The site on this bacterial CoA-binding domain-containing protein poses a mixed chemical problem. Arginines and lysines crowd around small nonpolar patches, so a binder has to cover the greasy surface while accommodating the charges beside it. Complex structures and effects on binding are all predicted here, with nothing measured.

Target: MSFQNPSDTEIRDLLLRVKNIAVVGLSPHPDRPSFGVSRVMQQAGYRIIPVRPGVTEVLNEKAWPDLSSVPDAIDLVDVFRKAEDVDAVVDEAIALKLPAIWIQLGIVNEAAAERARAAGMVVVMDKCLKVEWRRLMKY

Starting binder: QFRSLRELYPYLYESFRQALQELVRQNPEYFEQLEQQQNDDDDEEYESPYAQAVYAFDDLLEALLQ

Structure prediction before any mutation:
């Protein structure tokens, strides 16, 4: 059994409607991929909401310790955590009834992804958000 | 066939990503050691060495598209 990503059309439709992206595991260090990807998405017009304990601010946005503490609507959960930690992020996203989750390139947890999809979320896994945005939206 | 780097970009990205993914498959112990070095005791963040290399290559491509 394997998880299958949405089509290019479905991913493009997602990126067209998303405004608020909660980035779980967003590093405050500029040389880290989570920072660079988030900066590109922020420059593209998306609101970045850093979600990470132990940090107060990233990319000029207040950081929150977990998804449930975020006071704003979350249209997409963007995940930079190791594969085994994805289960907890998916469980929290399901409990909060969030509409979509993006599990970044190099991070694979098929069981968690399928659980999120079965709960009604749009799920993208093992793809880079800025690359797909550039490929599908900026032409 | 390509008239600009912009037209070539998705092919270069995907070719590099696939080649690197195959190197990881062929050299699992090396990349596991790299992963341990890159991901210290801080459990709040994660980077795969594979993804980090792909992101670095993508940053280079993006700079060239300027």
């Amino acid at each position: 059994m394997s998880f299958q990503n949405p089509s290019d059309t479905e991913i493009r439709d997602l990126l067209l409607r998303v405004k608020n992206i909660a980035v779980v595991g967003l590093s405050p260090h500029p040389d880290r991929p989570s920072f660079g990807v988030s900066r590109v998405m922020q420059q593209a017009g998306y609101r970045i909401i850093p979600v990470r304990p132990g940090v107060t601010e990233v990319l000029n946005e207040k950081a929150w310790p977990d998804l449930s503490s975020v006071p704003d609507a979350i249209d997409l959960v963007d995940v930079f955590r190791k594969a085994e930690d994805v289960d907890a992020v998916v469980d929290e996203a399901i409990a909060l009834k969030l509409p979509a989750i993006w599990i970044q390139l190099g991070i694979v947890n098929e069981a968690a992804a399928e659980r999120a999809r079965a709960a009604g979320m749009v799920v993208v896994m093992d793809k880079c958000l800025k690359v797909e945005w550039r490929r599908l939206m900026k032409y | 066939q390509f008239r600009s780097l912009r037209e070539l970009y998705p092919y270069l990205y995907e070719s590099f990503r696939q080649a690197l993914q195959e190197l990881v498959r062929q050299n699992p112990e090396y990349f596991e050691q790299l992963e341990q070095q890159q991901n210290d005791d801080d459990d709040e963040e994660y980077e795969s060495p594979y993804a980090q290399a792909v992101y670095a290559f993508d940053d280079l491509l993006e700079a060239l598209l300027q």

The binder meets the target through its first helix, an acidic loop and its third helix. Each trial makes substitutions in the parent, meaning the best binder so far, and is compared with it. Substitutions carry forward only where stated.

With L5K in the first helix, the binder is predicted to bind about as strongly as before. The leucine has no consistent contact, and the lysine only grazes target Y139, so the position appears peripheral.

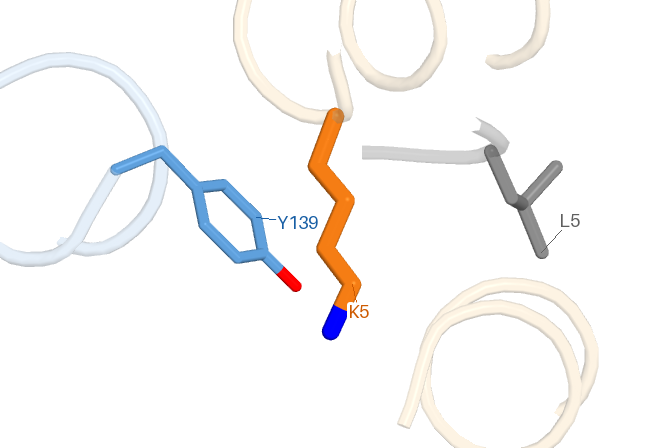
L5K near target Y139, with the old binder overlaid on the new pose; close-ups show the old side chain gray, the new one orange and target residues blue. Dashes in these pictures mark polar contacts in a single prediction; the text goes by what most predictions agree on, which may be fewer bonds.

E44L in the loop and V54E in the third helix together seem to diminish predicted affinity sharply. L44 still lies against target R52 and P53 but gives up the salt bridge to R81, while E54 puts a carboxylate against the target's nonpolar L105. Either could be costly, and this trial cannot separate them.

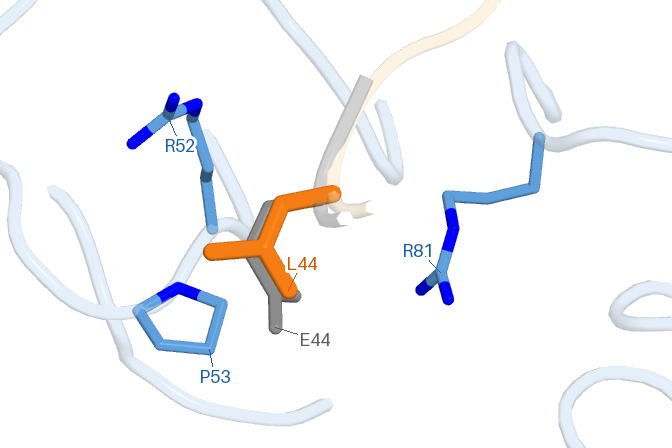
E44L with target R52, P53 and R81.

When V54I is made alone, modelled affinity falls. Both side chains rest on target L105, so the contacts do not explain the loss. There may be little room here for anything longer than valine.

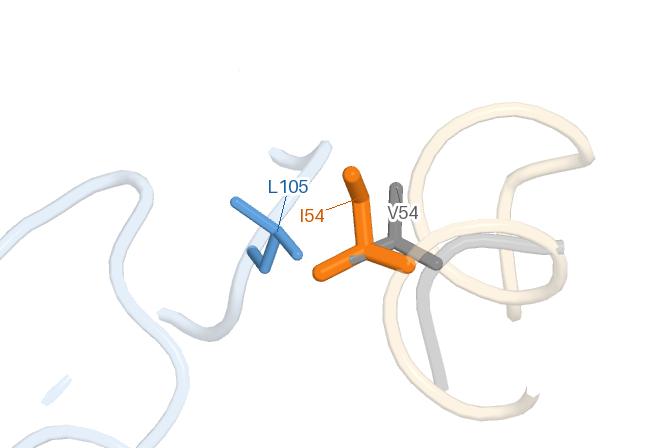
V54I with target L105.

For Y55F in the third helix, predicted affinity is essentially unaltered. The ring stays on target P33, V37 and C128, loses its hydrogen bond to Q104, and adds contact with F80 and L105. The hydroxyl appears dispensable.

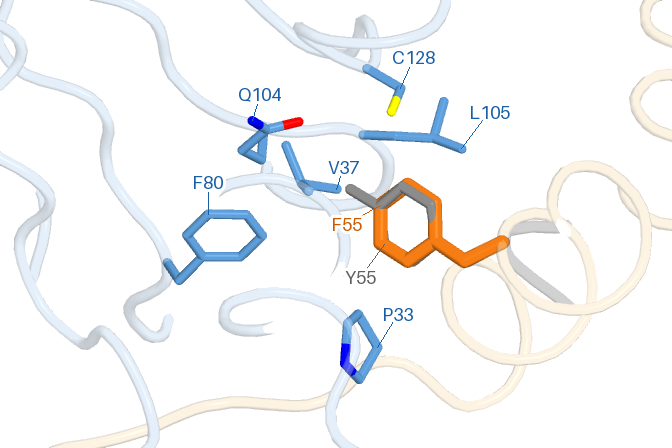
Y55F with target P33, V37, F80, Q104, L105 and C128.

Next is Y46W in the loop, which makes little difference to predicted binding. Tryptophan covers target R81, K82 and I107 just as tyrosine does, suggesting that either aromatic face suits these long side chains.

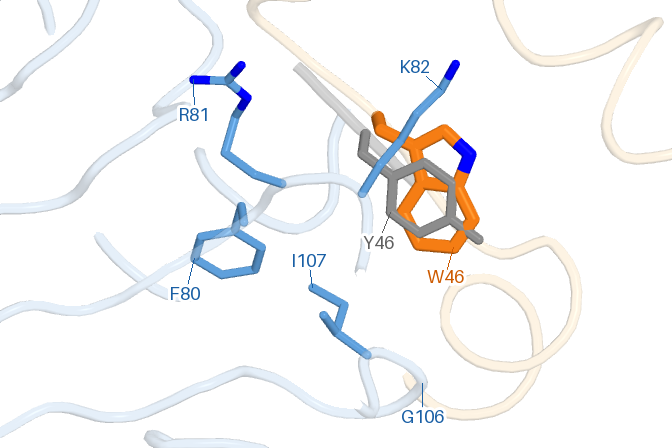
Y46W with target F80, R81, K82, G106 and I107.

If the third helix carries Q52F, the binder is expected to bind just about as strongly. Glutamine only brushes target P33, and phenylalanine settles against it, but the added nonpolar contact brings no clear gain.

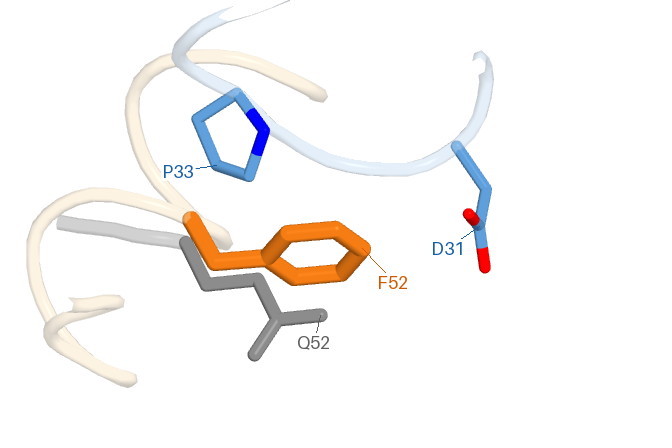
Q52F with target D31 and P33.

Y55I seems to enhance predicted affinity, and this variant becomes the parent. Isoleucine keeps the contact with target C128 while giving up P33, V37 and the hydrogen bond to Q104. Further along the helix, binder E62 gains a salt bridge to target K138. Since phenylalanine gives no such improvement, a smaller, branched side chain may let the helix seat better than a ring does.

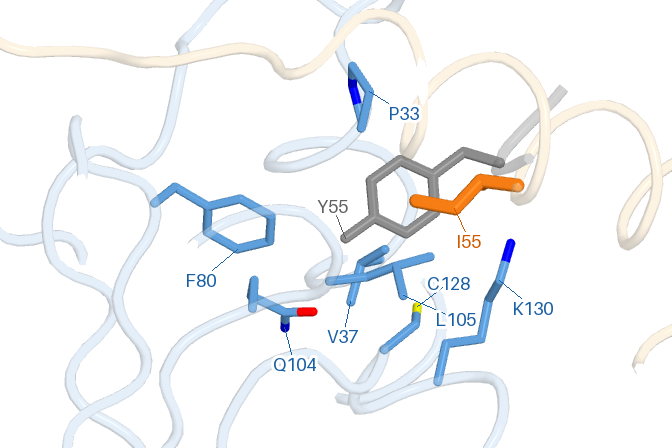
Y55I with target P33, V37, F80, Q104, L105, C128 and K130.

With Y9W in the first helix and D43N in the loop, modelled affinity holds steady. In this parent, Y9 lies on target Y139, whereas W9 lies across V131, R134 and R135. N43 keeps the backbone hydrogen bond to target R81, which needs no charge. Binder E62 loses its bridge to target K138, so gains and losses may cancel.

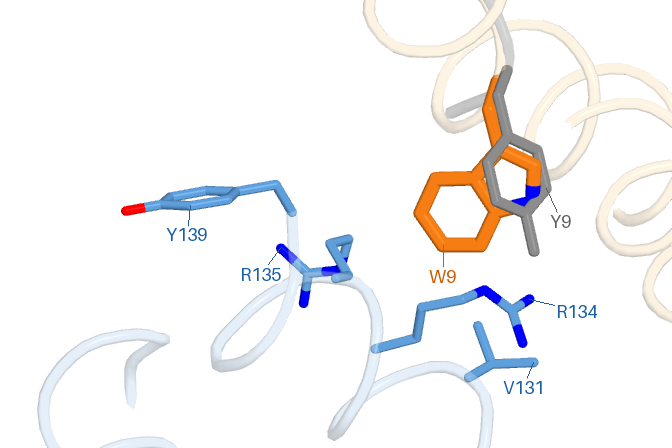
Y9W with target V131, R134, R135 and Y139.

For R17M in the first helix, predicted affinity is severely compromised. Arginine only skims target L105, and methionine makes no lasting contact, although binder Y50 also comes off target G106. These small changes do not account for so large a loss. R17 may help hold the binder's own shape.

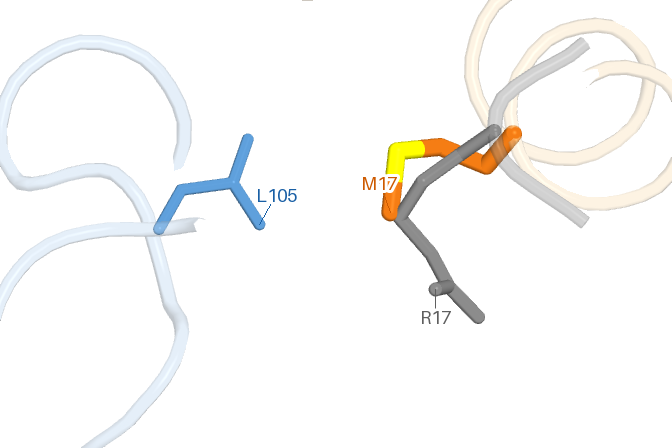
R17M with target L105.

Consider E44I, which leaves predicted binding much the same. Isoleucine stays on target P53, adds contact with R52, and has a backbone hydrogen bond to R81 in place of the salt bridge. That bridge appears expendable, which points toward V54E in the earlier pair without proving it responsible.

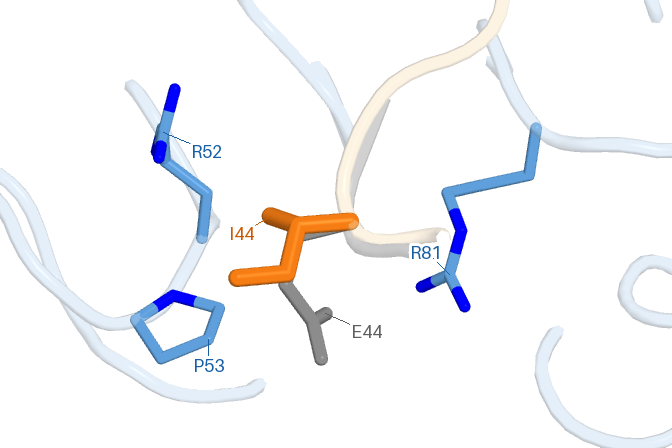
E44I with target R52, P53 and R81.

If Y46K is introduced, the binder is predicted to bind less strongly. Tyrosine lies over target R81, K82 and I107 and pairs its backbone with that of F80, while lysine keeps none of this. Binder D43 and E44 lose contacts too. Removing the ring and bringing a positive charge toward two basic residues plausibly loosens the loop.

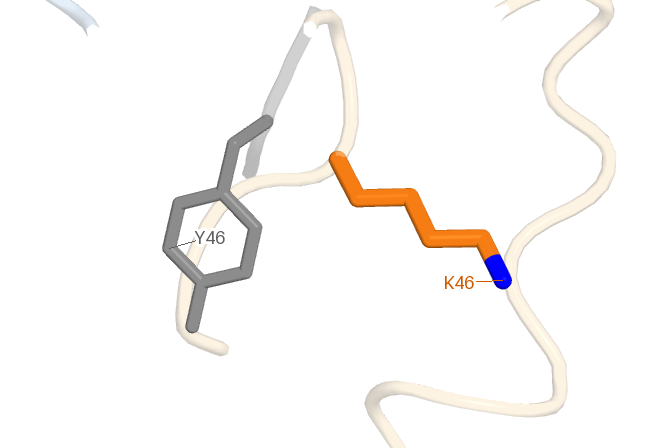
Y46K, with the old binder overlaid on the new pose and no target residue near enough to draw.

E45D in the loop and D58Q in the third helix seem to diminish modelled affinity. The shorter D45 gives up a salt bridge to target R52 and a hydrogen bond to S27, engaging R32 and S34 instead. Q58 stays on target V131 but replaces the salt bridge to R134 with a neutral hydrogen bond. Weaker charge pairing is a reasonable explanation, though neither substitution is tested alone.

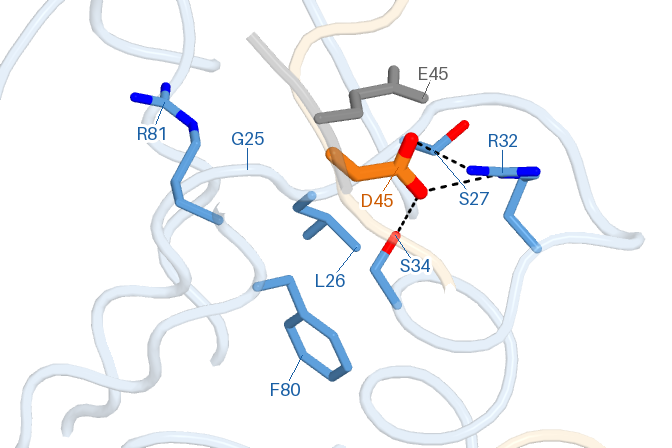
E45D with target G25, L26, S27, R32, S34, F80 and R81.

Under E44D, computed affinity stays level. Aspartate still touches target P53 but no longer bridges to R81, further evidence that the binder can spare this ion pair.

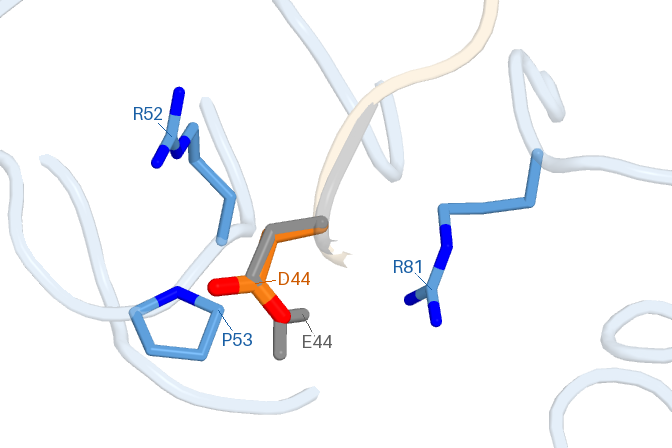
E44D with target R52, P53 and R81.

For E44G combined with E62D in the third helix, predicted affinity is roughly unaltered. Glycine loses the contact with target P53 and holds R81 only through a backbone hydrogen bond. D62 keeps the glutamate's salt bridges to target R134 and K138 and its hydrogen bond to Y139.

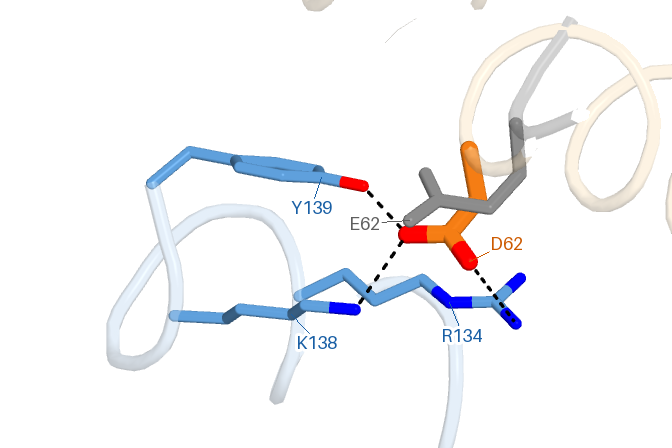
E62D with target R134, K138 and Y139.

Now take E62D alone: it helps predicted binding and is carried into the parent. Its partners are unchanged, but binder Y9 gains contact with target R135, and binder L65 with target Y139. The shorter acid may draw the helices closer. Those contacts also appear in the preceding trial, which suggests that E44G cancels the benefit there.

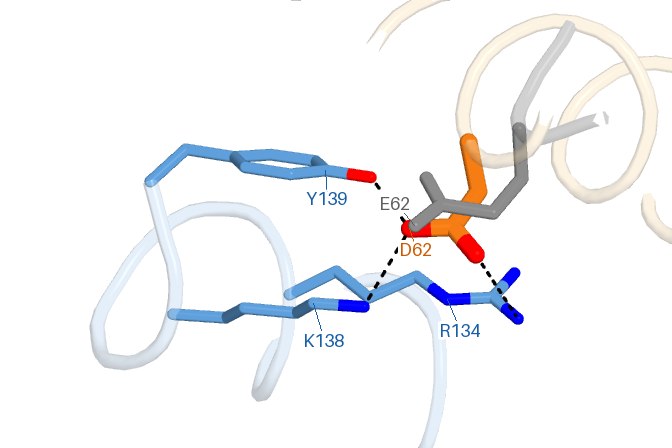
E62D on its own, with target R134, K138 and Y139.

With Q52R, the binder is expected to bind about as strongly as the parent. Arginine keeps the contact with target P33 but brings its charge near R32. Any repulsion appears small or compensated.

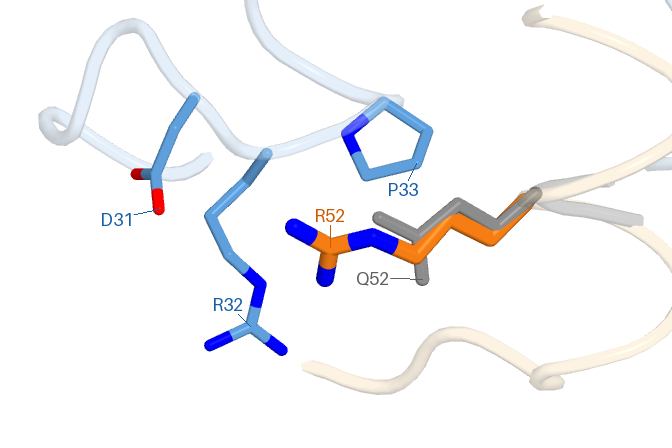
Q52R with target D31, R32 and P33.

E47V in the loop and D58E in the third helix seem to enhance predicted affinity, and both enter the parent. V47 gives up a salt bridge to target R32 and sits on the nonpolar P33 and F80, while binder E45 picks up contact with target R32 and the backbone of S34. The longer E58 bridges to both K130 and R134 of the target, where aspartate reaches only R134. Both changes make chemical sense, but the credit belongs to the pair.

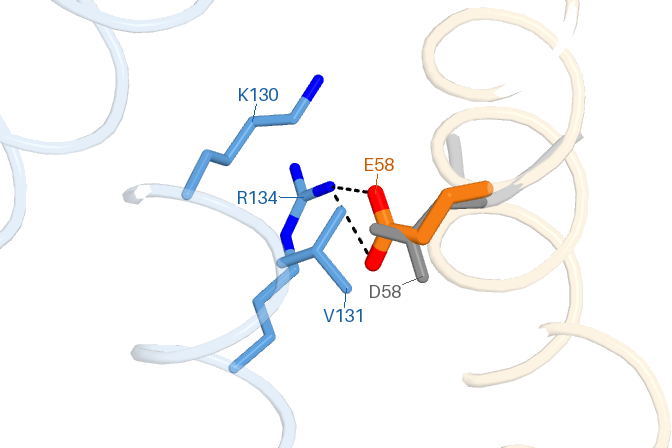
D58E with target K130, V131 and R134.

When Q52R is made in this new parent, modelled affinity again holds steady. The arginine still touches target P33 close to R32, and binder D41 now forms a salt bridge to that target arginine, perhaps offsetting the like charges.

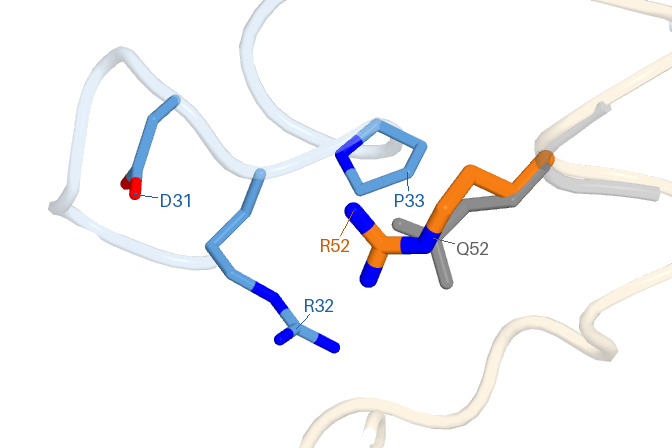
Q52R in the updated parent, with target D31, R32 and P33.

For Y46E together with D62E, predicted affinity is heavily compromised. E46 keeps the backbone pairing with target F80 and still touches R81 and K82, but it loses I107 and forms no salt bridge. E62 retains its charged partners yet undoes an earlier favorable substitution. That reversal probably contributes, and the lost ring may too, as with Y46K.

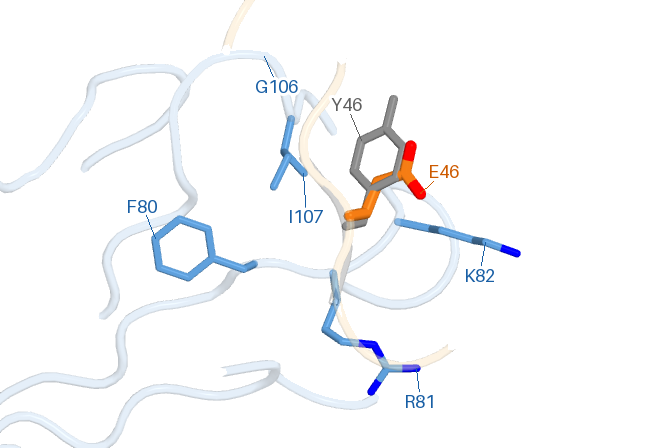
Y46E with target F80, R81, K82, G106 and I107.

The best design overall carries E47V, Y55I, D58E and E62D. Its modelled interface is confident, and it is predicted to bind far better than the starting binder.

Final binder: QFRSLRELYPYLYESFRQALQELVRQNPEYFEQLEQQQNDDDDEEYVSPYAQAVIAFEDLLDALLQ

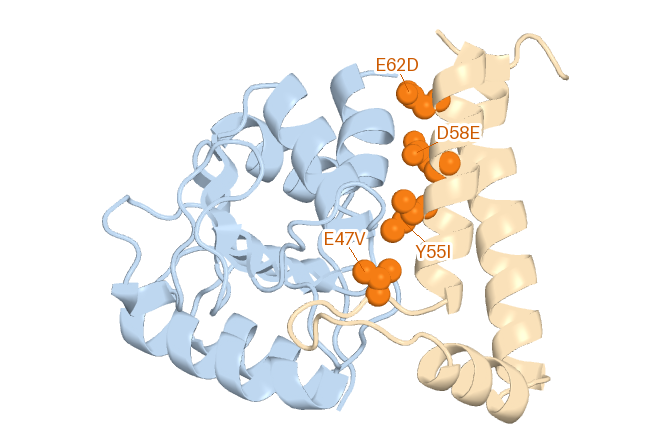
The final complex, with the target pale blue, the binder pale orange and side chains that differ from the start as orange spheres.

Against this target, the predictions favor compact nonpolar side chains in the middle of the third helix, followed by acids. Binder V54 rests on target L105 alongside Y50 and A51, and I55 meets target C128. Binder E58, D59 and D62 face the target's K130, R134 and K138, with aspartate preferred over glutamate at 62. From the first helix, Y9 and Y13 cover target V131, R135 and Y139.

In the loop, the predictions favor an aromatic at binder position 46, over target R81, K82 and I107. Glutamate at 45 and valine at 47 belong to the best design, although their support, like that for E58, comes from paired substitutions. Binder positions 5, 44 and 52 are comparatively tolerant.

The predictions argue against a charged side chain at 46, a longer one at 54, and replacing R17 with methionine, despite its slight contact with the target. Even on this basic surface, they reward well-placed acids and good fit more than added negative charge.